# Redesigning a minibinder against a metal-sensitive transcriptional regulator

The target was a metal-sensitive transcriptional regulator from the Terrabacteria group.

Target sequence: MQGQLRGIARMIEEDAYCIDVLTQLQAVSAACDAVGLKLLDDHVRTCVTDAVKVGEGSQKLDELTAAVRRFARR

Starting binder: SSRKEQIRETAEKILANIRKLLKKLIDRIKELLPDAEEFAEEAGNQIMSAFEEVEEEAMANPKEYLKNRLKSAMEAAEEEEENQ

Backbone model:
Amino acid sequence: MQGQLRGIARMIEEDAYCIDVLTQLQAVSAACDAVGLKLLDDHVRTCVTDAVKVGEGSQKLDELTAAVRRFARR
Amino acid sequence: SSRKEQIRETAEKILANIRKLLKKLIDRIKELLPDAEEFAEEAGNQIMSAFEEVEEEAMANPKEYLKNRLKSAMEAAEEEEENQ
């Protein structure tokens, strides 16, 4: 992954946007998102546990949606 | 140009994959809260609303979105290298 990322970064620095670079970026992004989903899932388990314990859902939903925005934007 | 279209299509594919992953997350929330159907439904609605806001921002400037995704991936790779 690091070698692939360095190759992509070099092409972007040289303004070499082509189908190969875009295809590699899509693949790297998908791999990163799969890992990020596992981390987000762990956060969901924590939020669900806390919501059950306190019965409060609104604050936990706000925390969850903020995490979703960060996950999708990164 | 064809390059602009390819950039837009790539952003769309990345966002579509994220949408798929978020739907799996929503299914998991429903599995964790079988007795709280109203909360699970609201959580799913808010998750998808939050994603759609990001999707709209990304599609307004797909090239910038792709640059940001790459920057984030490079930062993550840098952290792994430092920890080795």
């Amino acid at each position: 992954m690091q070698g692939q990322l360095r190759g992509i970064a070099r092409m972007i620095e040289e303004d070499a946007y082509c189908i190969d670079v875009l295809t590699q970026l899509q693949a790297v992004s998908a791999a990163c998102d799969a890992v990020g989903l596992k981390l987000l899932d762990d956060h969901v388990r924590t939020c669900v546990t806390d919501a059950v314990k306190v019965g409060e859902g609104s604050q936990k939903l706000d925390e969850l949606t903020a995490a979703v925005r960060r996950f999708a934007r990164r | 140009s064809s390059r602009k279209e390819q950039i837009r299509e790539t952003a769309e594919k990345i966002l579509a994959n994220i949408r798929k992953l978020l739907k799996k997350l929503i299914d998991r929330i429903k599995e964790l809260l079988p007795d709280a159907e109203e909360f699970a439904e609201e959580a799913g609605n808010q998750i998808m609303s939050a994603f759609e806001e990001v999707e709209e921002e990304a599609m307004a400037n797909p090239k910038e979105y792709l640059k940001n995704r790459l920057k984030s991936a490079m930062e993550a790779a840098e952290e792994e290298e430092e920890n080795q």

All structures here were computed, and each swap's effect was inferred from the predicted interface rather than measured.

## Asn17→Lys, Arg28→Trp and Lys67→Phe

Our first variant was predicted to bind more weakly than the starting design. Arg28, on the binder's first helix, had formed a salt bridge with target Asp41 while sitting near the like-charged target Arg45. Tryptophan lay against both, and giving up the salt bridge may have outweighed any relief from repulsion. Lys17 only grazed the target, and Phe67 settled against target Tyr17. The start remained our working design.

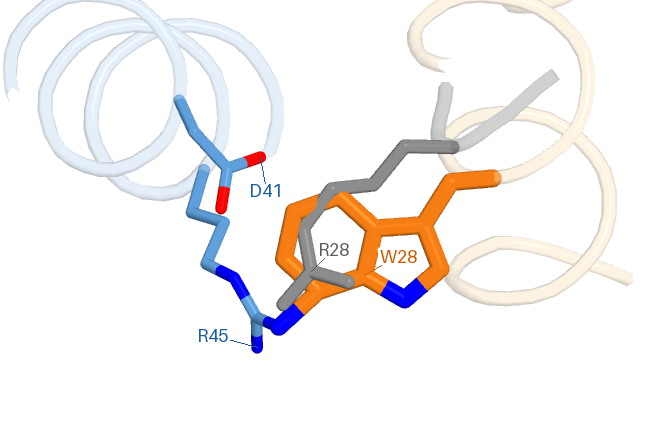
Arg28→Trp beside target Asp41 and Arg45, with the old side chain gray, the new one orange and target residues blue. Each close-up shows one of several predicted models, with close polar atoms joined by dashes; a bond that most other predictions lack is treated as absent in the text.

## Arg3→Leu, Arg28→Thr, Lys63→Ala and Ala73→Leu

Predicted binding stayed about the same. Leu3 lost arginine's hydrogen bond to the backbone of target Tyr17, and Ala63 no longer reached that tyrosine. Thr28 held target Asp41 by a hydrogen bond, while on the third helix Leu73 traded target Leu5 for Val28 and Cys32. Gains and losses may have cancelled, and we kept none of the swaps.

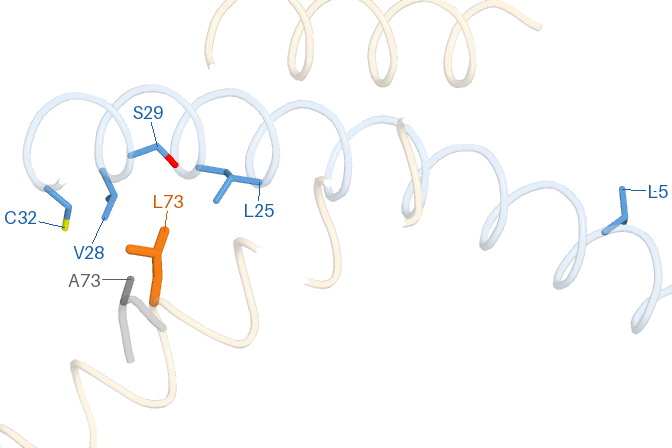
Ala73→Leu among target Leu5, Val28, Ser29 and Cys32.

## Lys13→Phe, Leu33→Ile and Glu53→Asp

This variant was expected to bind about as tightly as the working design. Phe13 leaned on target Gln26 as lysine had, and the shorter Asp53 preserved the salt bridge to target Arg69. In the loop after the first helix, Ile33 added target Val52 to its contact with Val48. With the chemistry largely conserved, the working design stood.

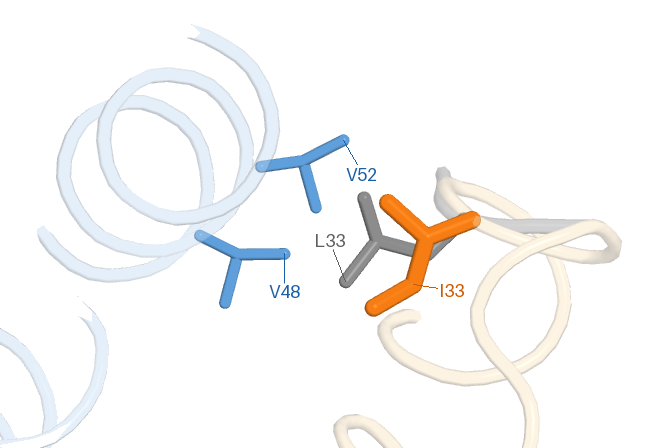
Leu33→Ile next to target Val48 and Val52.

## Lys13→Ser, Ile18→His, Ile29→Met and Arg69→Trp

The prediction was for far weaker binding, and the binder could not be placed reliably. Its Arg69 had tied the third helix to target Ser29, Asp33 and the backbone of Ala72 and Arg74, a polar network that tryptophan could hardly reproduce. The other swaps disturbed first-helix residues resting on target Gln26, Phe71 and Val44, so no single cause stood out. We set the variant aside.

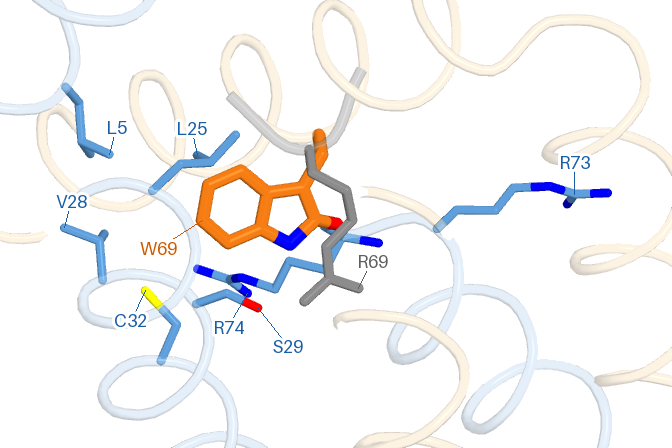
Arg69→Trp near target Ser29, Cys32, Arg73 and Arg74.

## Ile7→Val, Ile14→Ala and Leu32→Asn

Together, these first-helix swaps were predicted to weaken binding. Val7 shifted from target Leu22 to Tyr17, Ala14 no longer reached target Gln26 and Ser29, and polar Asn32 gave up leucine's contact with target Val48. Thinning the helix's nonpolar face probably cost packing, and the swaps were dropped.

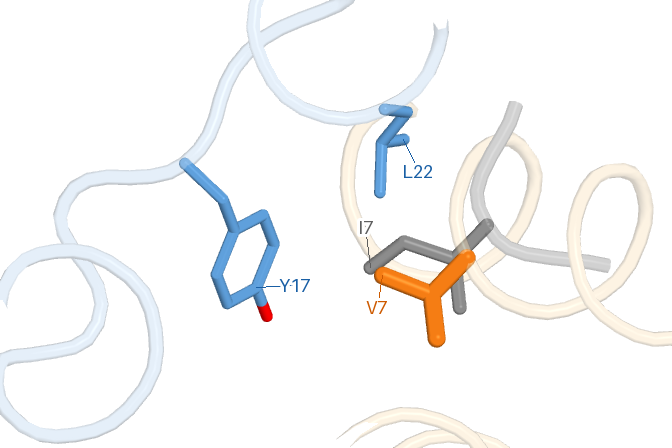
Ile7→Val beside target Tyr17 and Leu22.

## Ile14→Gln, Ile18→Trp and Gln46→Met

This variant was predicted to bind far more weakly, with no dependable bound arrangement. Ile18 had fitted among target Asp33, Phe71 and Ala72, where tryptophan may have been too bulky. Yet Ile14 also lost its nonpolar character, and position 46, against target Leu61, changed too. The working design stayed.

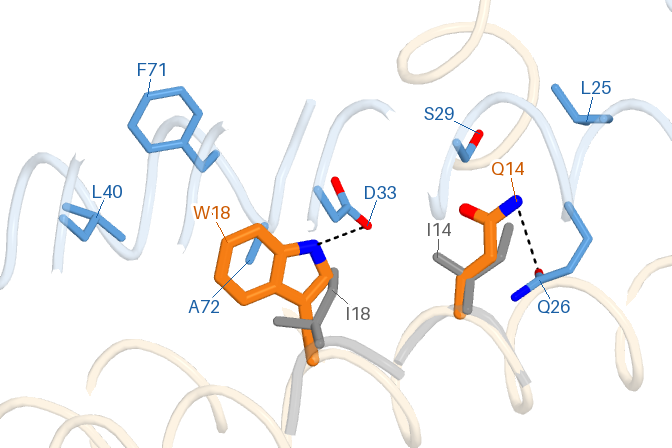
Ile18→Trp and Ile14→Gln near target Gln26, Ser29, Asp33, Phe71 and Ala72.

## Arg3→Lys, Ile14→Val, Ala43→Gln and Phe51→Val

Predicted binding fell sharply, and the docking became uncertain. Arg3 had hydrogen-bonded to target Tyr17's backbone, and Ile14 had lain against target Gln26 and Ser29. On the second helix, Ala43 and Phe51 had only brushed the target, although shrinking Phe51 might have loosened the binder's own core. Nothing was carried forward.

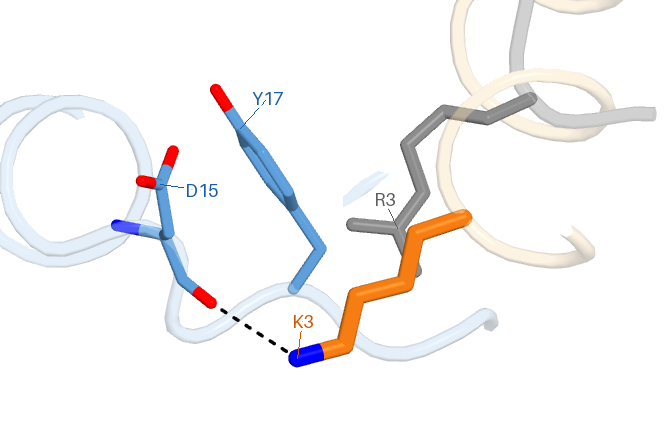
Arg3→Lys beside target Asp15 and Tyr17.

## Phe39→Arg and Leu66→Met

Weaker binding was predicted for this pair, which also lacked a trustworthy placement. Phe39, on the second helix, had covered target Ala51, Gly57 and Leu61, a nonpolar patch with little to offer a charge. Leu66, on the third, had met target Leu25. Arginine seemed the likelier problem, and we kept neither swap.

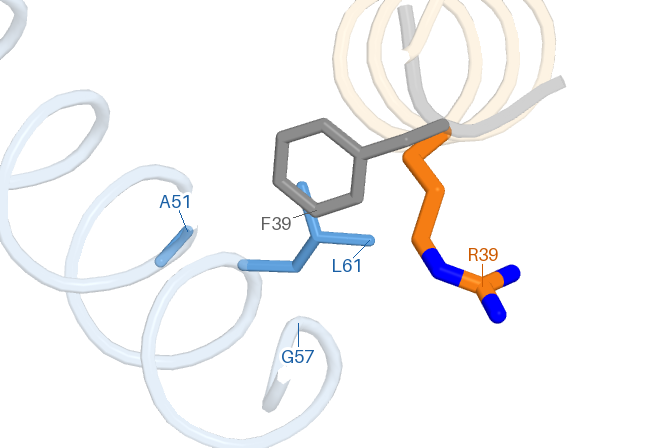
Phe39→Arg near target Ala51, Gly57 and Leu61, with the variant overlaid on the earlier design's pose.

## Phe39→Leu, Glu57→Lys and Leu66→Tyr

Here the variant was expected to bind much more weakly, and its position on the target was unresolved. Glu57, on the second helix, had paired with target Arg73, so lysine would replace attraction with repulsion. Leu39 offered its patch less surface, while Tyr66 might have crowded target Leu25. All three were discarded.

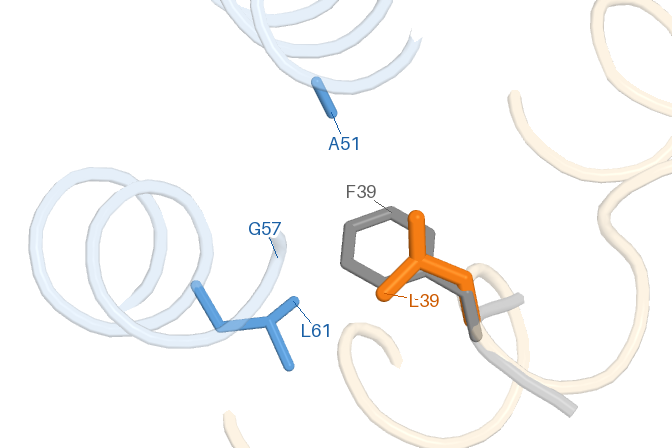
Phe39→Leu near target Ala51, Gly57 and Leu61, with the variant overlaid on the earlier design's pose.

## Ile18→Gln and Arg28→Thr

This variant was predicted to bind more tightly. Gln18 kept isoleucine's contact with target Phe71 and added a hydrogen bond to target Asp33, suiting a spot that mixed polar and nonpolar groups. Thr28 hydrogen-bonded to target Asp41 without placing a positive charge beside target Arg45.

Some third-helix hydrogen bonds disappeared, apparently an affordable loss. Thr28 had earlier appeared in a neutral variant, but with different companions, so the credit stayed shared. Both swaps entered the working design.

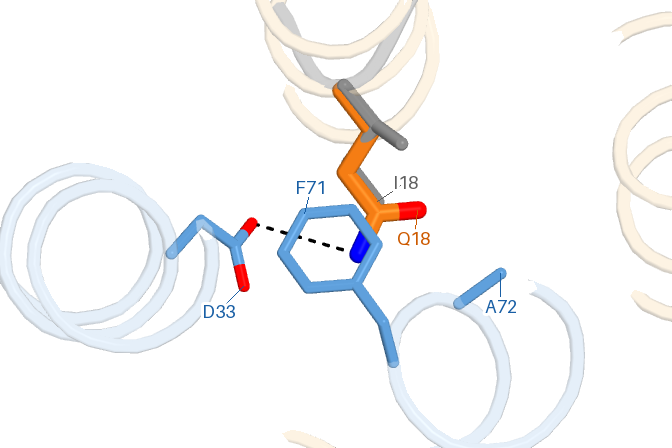
Ile18→Gln among target Asp33, Phe71 and Ala72.

## Arg3→Tyr, Ala43→Tyr and Ser72→Asp

Against the updated working design, predicted binding was far weaker. Tyr3 lay on target Tyr17 but lacked arginine's hydrogen bond. Tyr43 reached target Leu61, Leu64 and Thr65, and Asp72 formed a salt bridge with target Arg73. Meanwhile, the first helix lost contacts with target Leu22, Asp41 and Val44. The new interactions may have come at that helix's expense, and we left them behind.

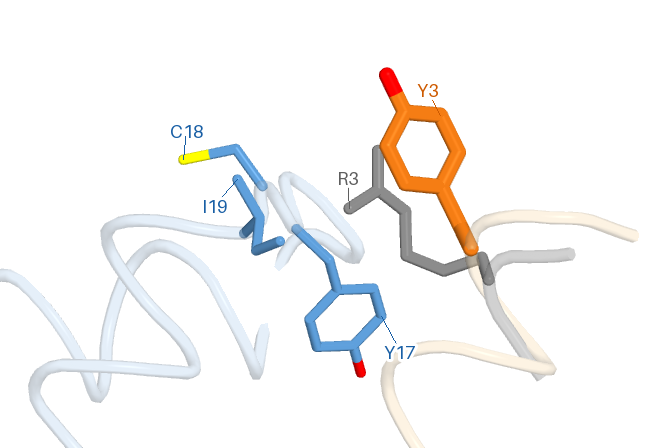
Arg3→Tyr beside target Tyr17, Cys18 and Ile19.

## Ala43→Trp, Tyr65→Phe and Arg69→Lys

These swaps were predicted to tighten binding. Where Ala43 had just brushed target Leu61, tryptophan spread across target Cys47, Val48, Ala51, Gly57, Lys60, Leu61 and Leu64. Its broad ring plausibly filled a mostly nonpolar hollow, though it was never tested alone.

Lys69 preserved the salt bridge to target Asp33 and hydrogen-bonded to the backbone of target Ala72 and Arg74. Phe65, like tyrosine, scarcely met the target. This became the working design.

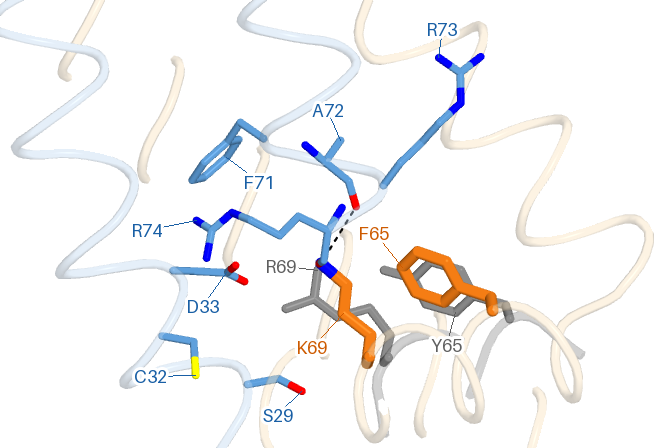
Arg69→Lys and Tyr65→Phe near target Asp33, Phe71, Ala72 and Arg74.

## Leu25→Met and Ile47→Ala

The pair was predicted to bind far more weakly. On the first helix, Met25 lost leucine's contact with target Val44. On the second, Ala47 lost target Leu64 and only grazed Val68. Both sat in the nonpolar middle of the interface, where gaps were probably costly, so we retained the original residues.

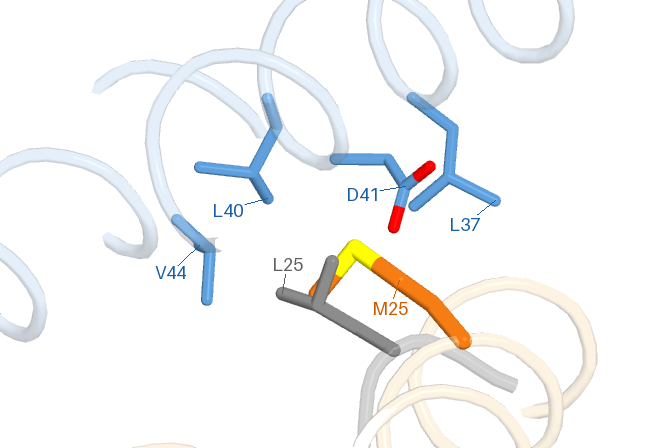
Leu25→Met among target Leu37, Leu40, Asp41 and Val44.

## Ala36→Asp, Lys63→Ala, Ala73→Gln and Ala77→Thr

Tighter binding was predicted for this variant. Gln73 left alanine's contact with target Leu5 to lie against target Val28 and hydrogen-bond to Ser29, while Thr77 met target Gln2. These may have seated the third helix better, and binder Glu31 also gained a salt bridge with target Arg45.

Ala63 surrendered a salt bridge to target Asp15, Lys69 lost its own to target Asp33, and Asp36, in a loop, made no steady contact. All four swaps joined the working design.

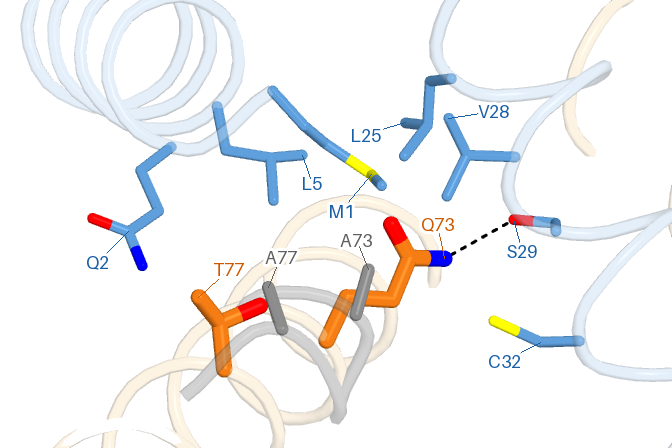
Ala73→Gln and Ala77→Thr near target Gln2, Leu5, Val28 and Ser29.

## Arg3→Lys, Gln18→Glu, Leu32→Ala and Glu79→Asp

This variant was expected to bind much more weakly. Glu18 put a negative charge beside target Asp33 and lost glutamine's hydrogen bonds, a likely penalty despite the similar shape. Lys3 gave up arginine's salt bridge with target Asp15, and Ala32 withdrew from target Arg45 and Val48. Position 79 stayed clear of the interface. We kept the working design.

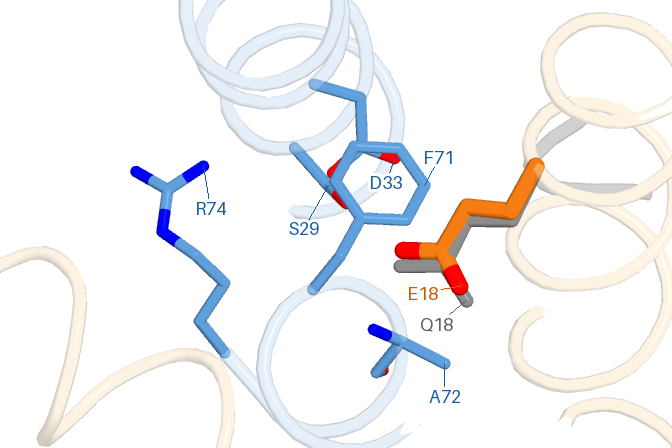
Gln18→Glu beside target Asp33, Phe71 and Ala72.

## Ile7→Met and Leu66→Val

Predicted binding hardly moved. The longer Met7 added target Leu22 to its contact with Tyr17, whereas the shorter Val66 loosened its hold on target Leu25. Those changes may have balanced, or both may have been minor. Neither was adopted.

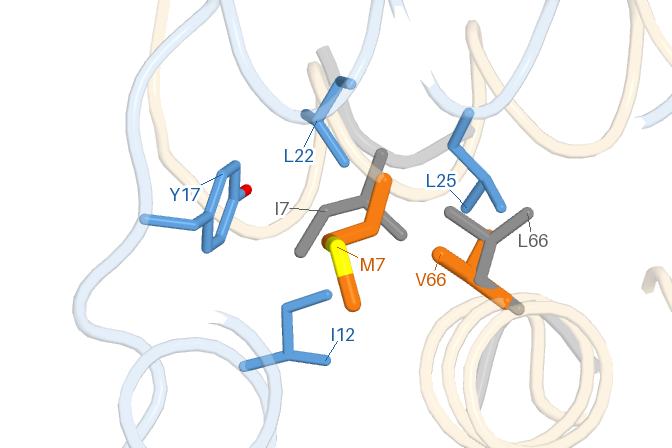
Ile7→Met and Leu66→Val near target Ile12, Tyr17, Leu22 and Leu25.

## Arg8→Lys, Leu21→Ile, Lys69→Arg and Gln73→Leu

The variant was predicted to bind more weakly. Arg69 regained a salt bridge with target Asp33 but approached the like-charged target Arg74. Leu73 touched target Leu5, Ser29 and Cys32 without glutamine's hydrogen bond, Ile21 added target Phe71, and Lys8 made no steady contact. Binder Gln18 also lost its hydrogen bond to target Ala72's backbone. These mixed changes gave no clear explanation, and the working design stood.

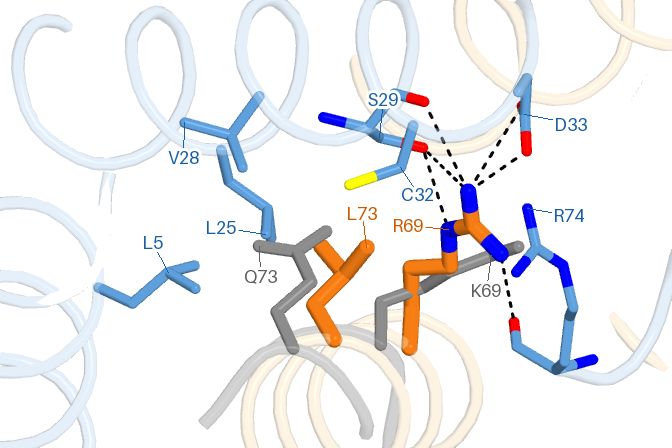
Lys69→Arg and Gln73→Leu near target Leu5, Ser29, Cys32, Asp33 and Arg74.

## Arg3→Tyr, Thr10→Ile, Ile29→Phe and Trp43→Leu

A large drop in binding was predicted. Of the whole hollow that Trp43 had covered, leucine reached only target Leu61, and Tyr3 lost the salt bridge to target Asp15. Ile10 and Phe29 stayed against target Leu22 and Val44, respectively. The emptied hollow was a plausible cause, though not an isolated one. We dropped the variant.

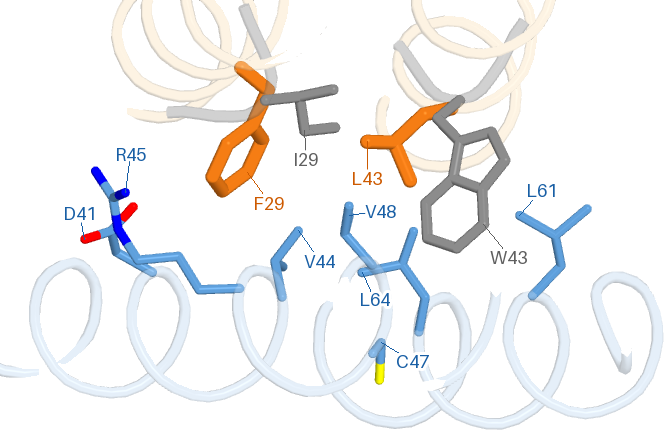
Trp43→Leu and Ile29→Phe near target Val44, Cys47, Val48, Leu61 and Leu64.

## Ile47→Val, Glu57→Arg and Lys67→Arg

This variant was predicted to bind far more weakly and found no convincing placement. Arg57 reversed the charge facing target Arg73, and Val47 shortened a side chain that had met target Leu64 and Val68. Lys67 had rested on target Ile12, and its replacement kept the charge. The first two seemed likelier causes, since both positions had figured in earlier large losses. None was kept.

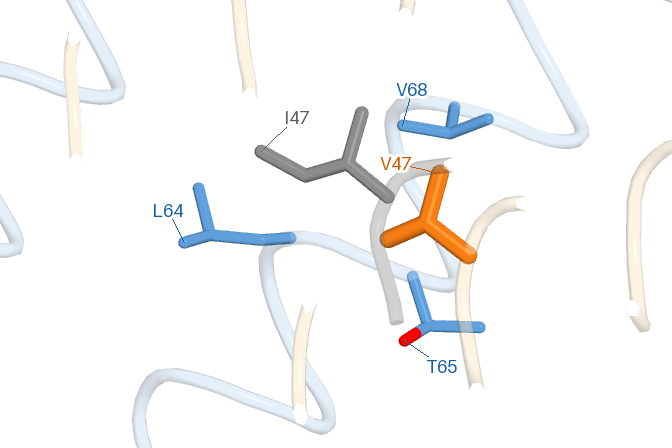
Ile47→Val beside target Leu64, Thr65 and Val68.

## What the target wanted from a binder

The best design carried Ile18→Gln, Arg28→Thr, Ala36→Asp, Ala43→Trp, Lys63→Ala, Tyr65→Phe, Arg69→Lys, Ala73→Gln and Ala77→Thr. It was predicted to bind far more tightly than the start, with a confidently modelled interface.

Final binder: SSRKEQIRETAEKILANQRKLLKKLIDTIKELLPDDEEFAEEWGNQIMSAFEEVEEEAMANPAEFLKNKLKSQMEATEEEEENQ

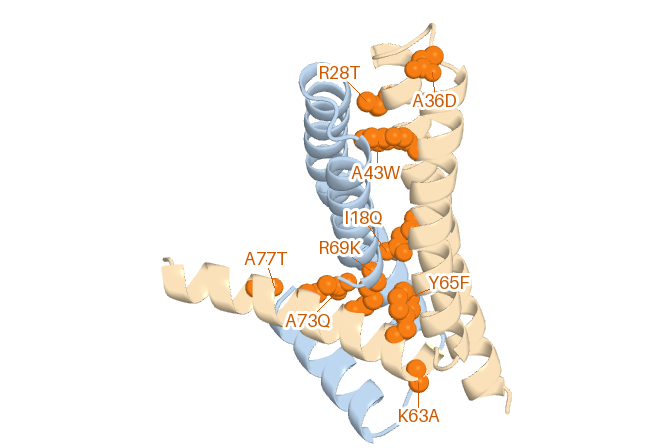
The final complex, with the target pale blue, the binder pale orange and side chains that differ from the start as orange spheres.

Because swaps always came in groups, each preference remained an inference. The predictions favored a well-filled nonpolar center, with binder Leu22, Leu25, Ile29, Leu32 and Ile47 covering target Leu37, Leu40, Val44, Val48, Leu64, Val68 and Phe71. At binder position 43 they favored tryptophan, whereas variants with glutamine, tyrosine or leucine there fared much worse. Every variant that replaced binder Ile14 or Phe39 also lost ground.

Around that center, the predictions favored neutral hydrogen-bonding side chains: binder Gln18 at target Asp33, Thr28 at target Asp41 and Gln73 at target Ser29. They also favored a binder acid at positions 53 and 57, facing target Arg69 and Arg73, with binder Arg3 near target Asp15 and Lys69 reaching the target's terminal backbone.

The changes they disfavored were shrinking the central nonpolar side chains, putting a ring or an acid at binder position 18, and placing a positive charge opposite target Arg73.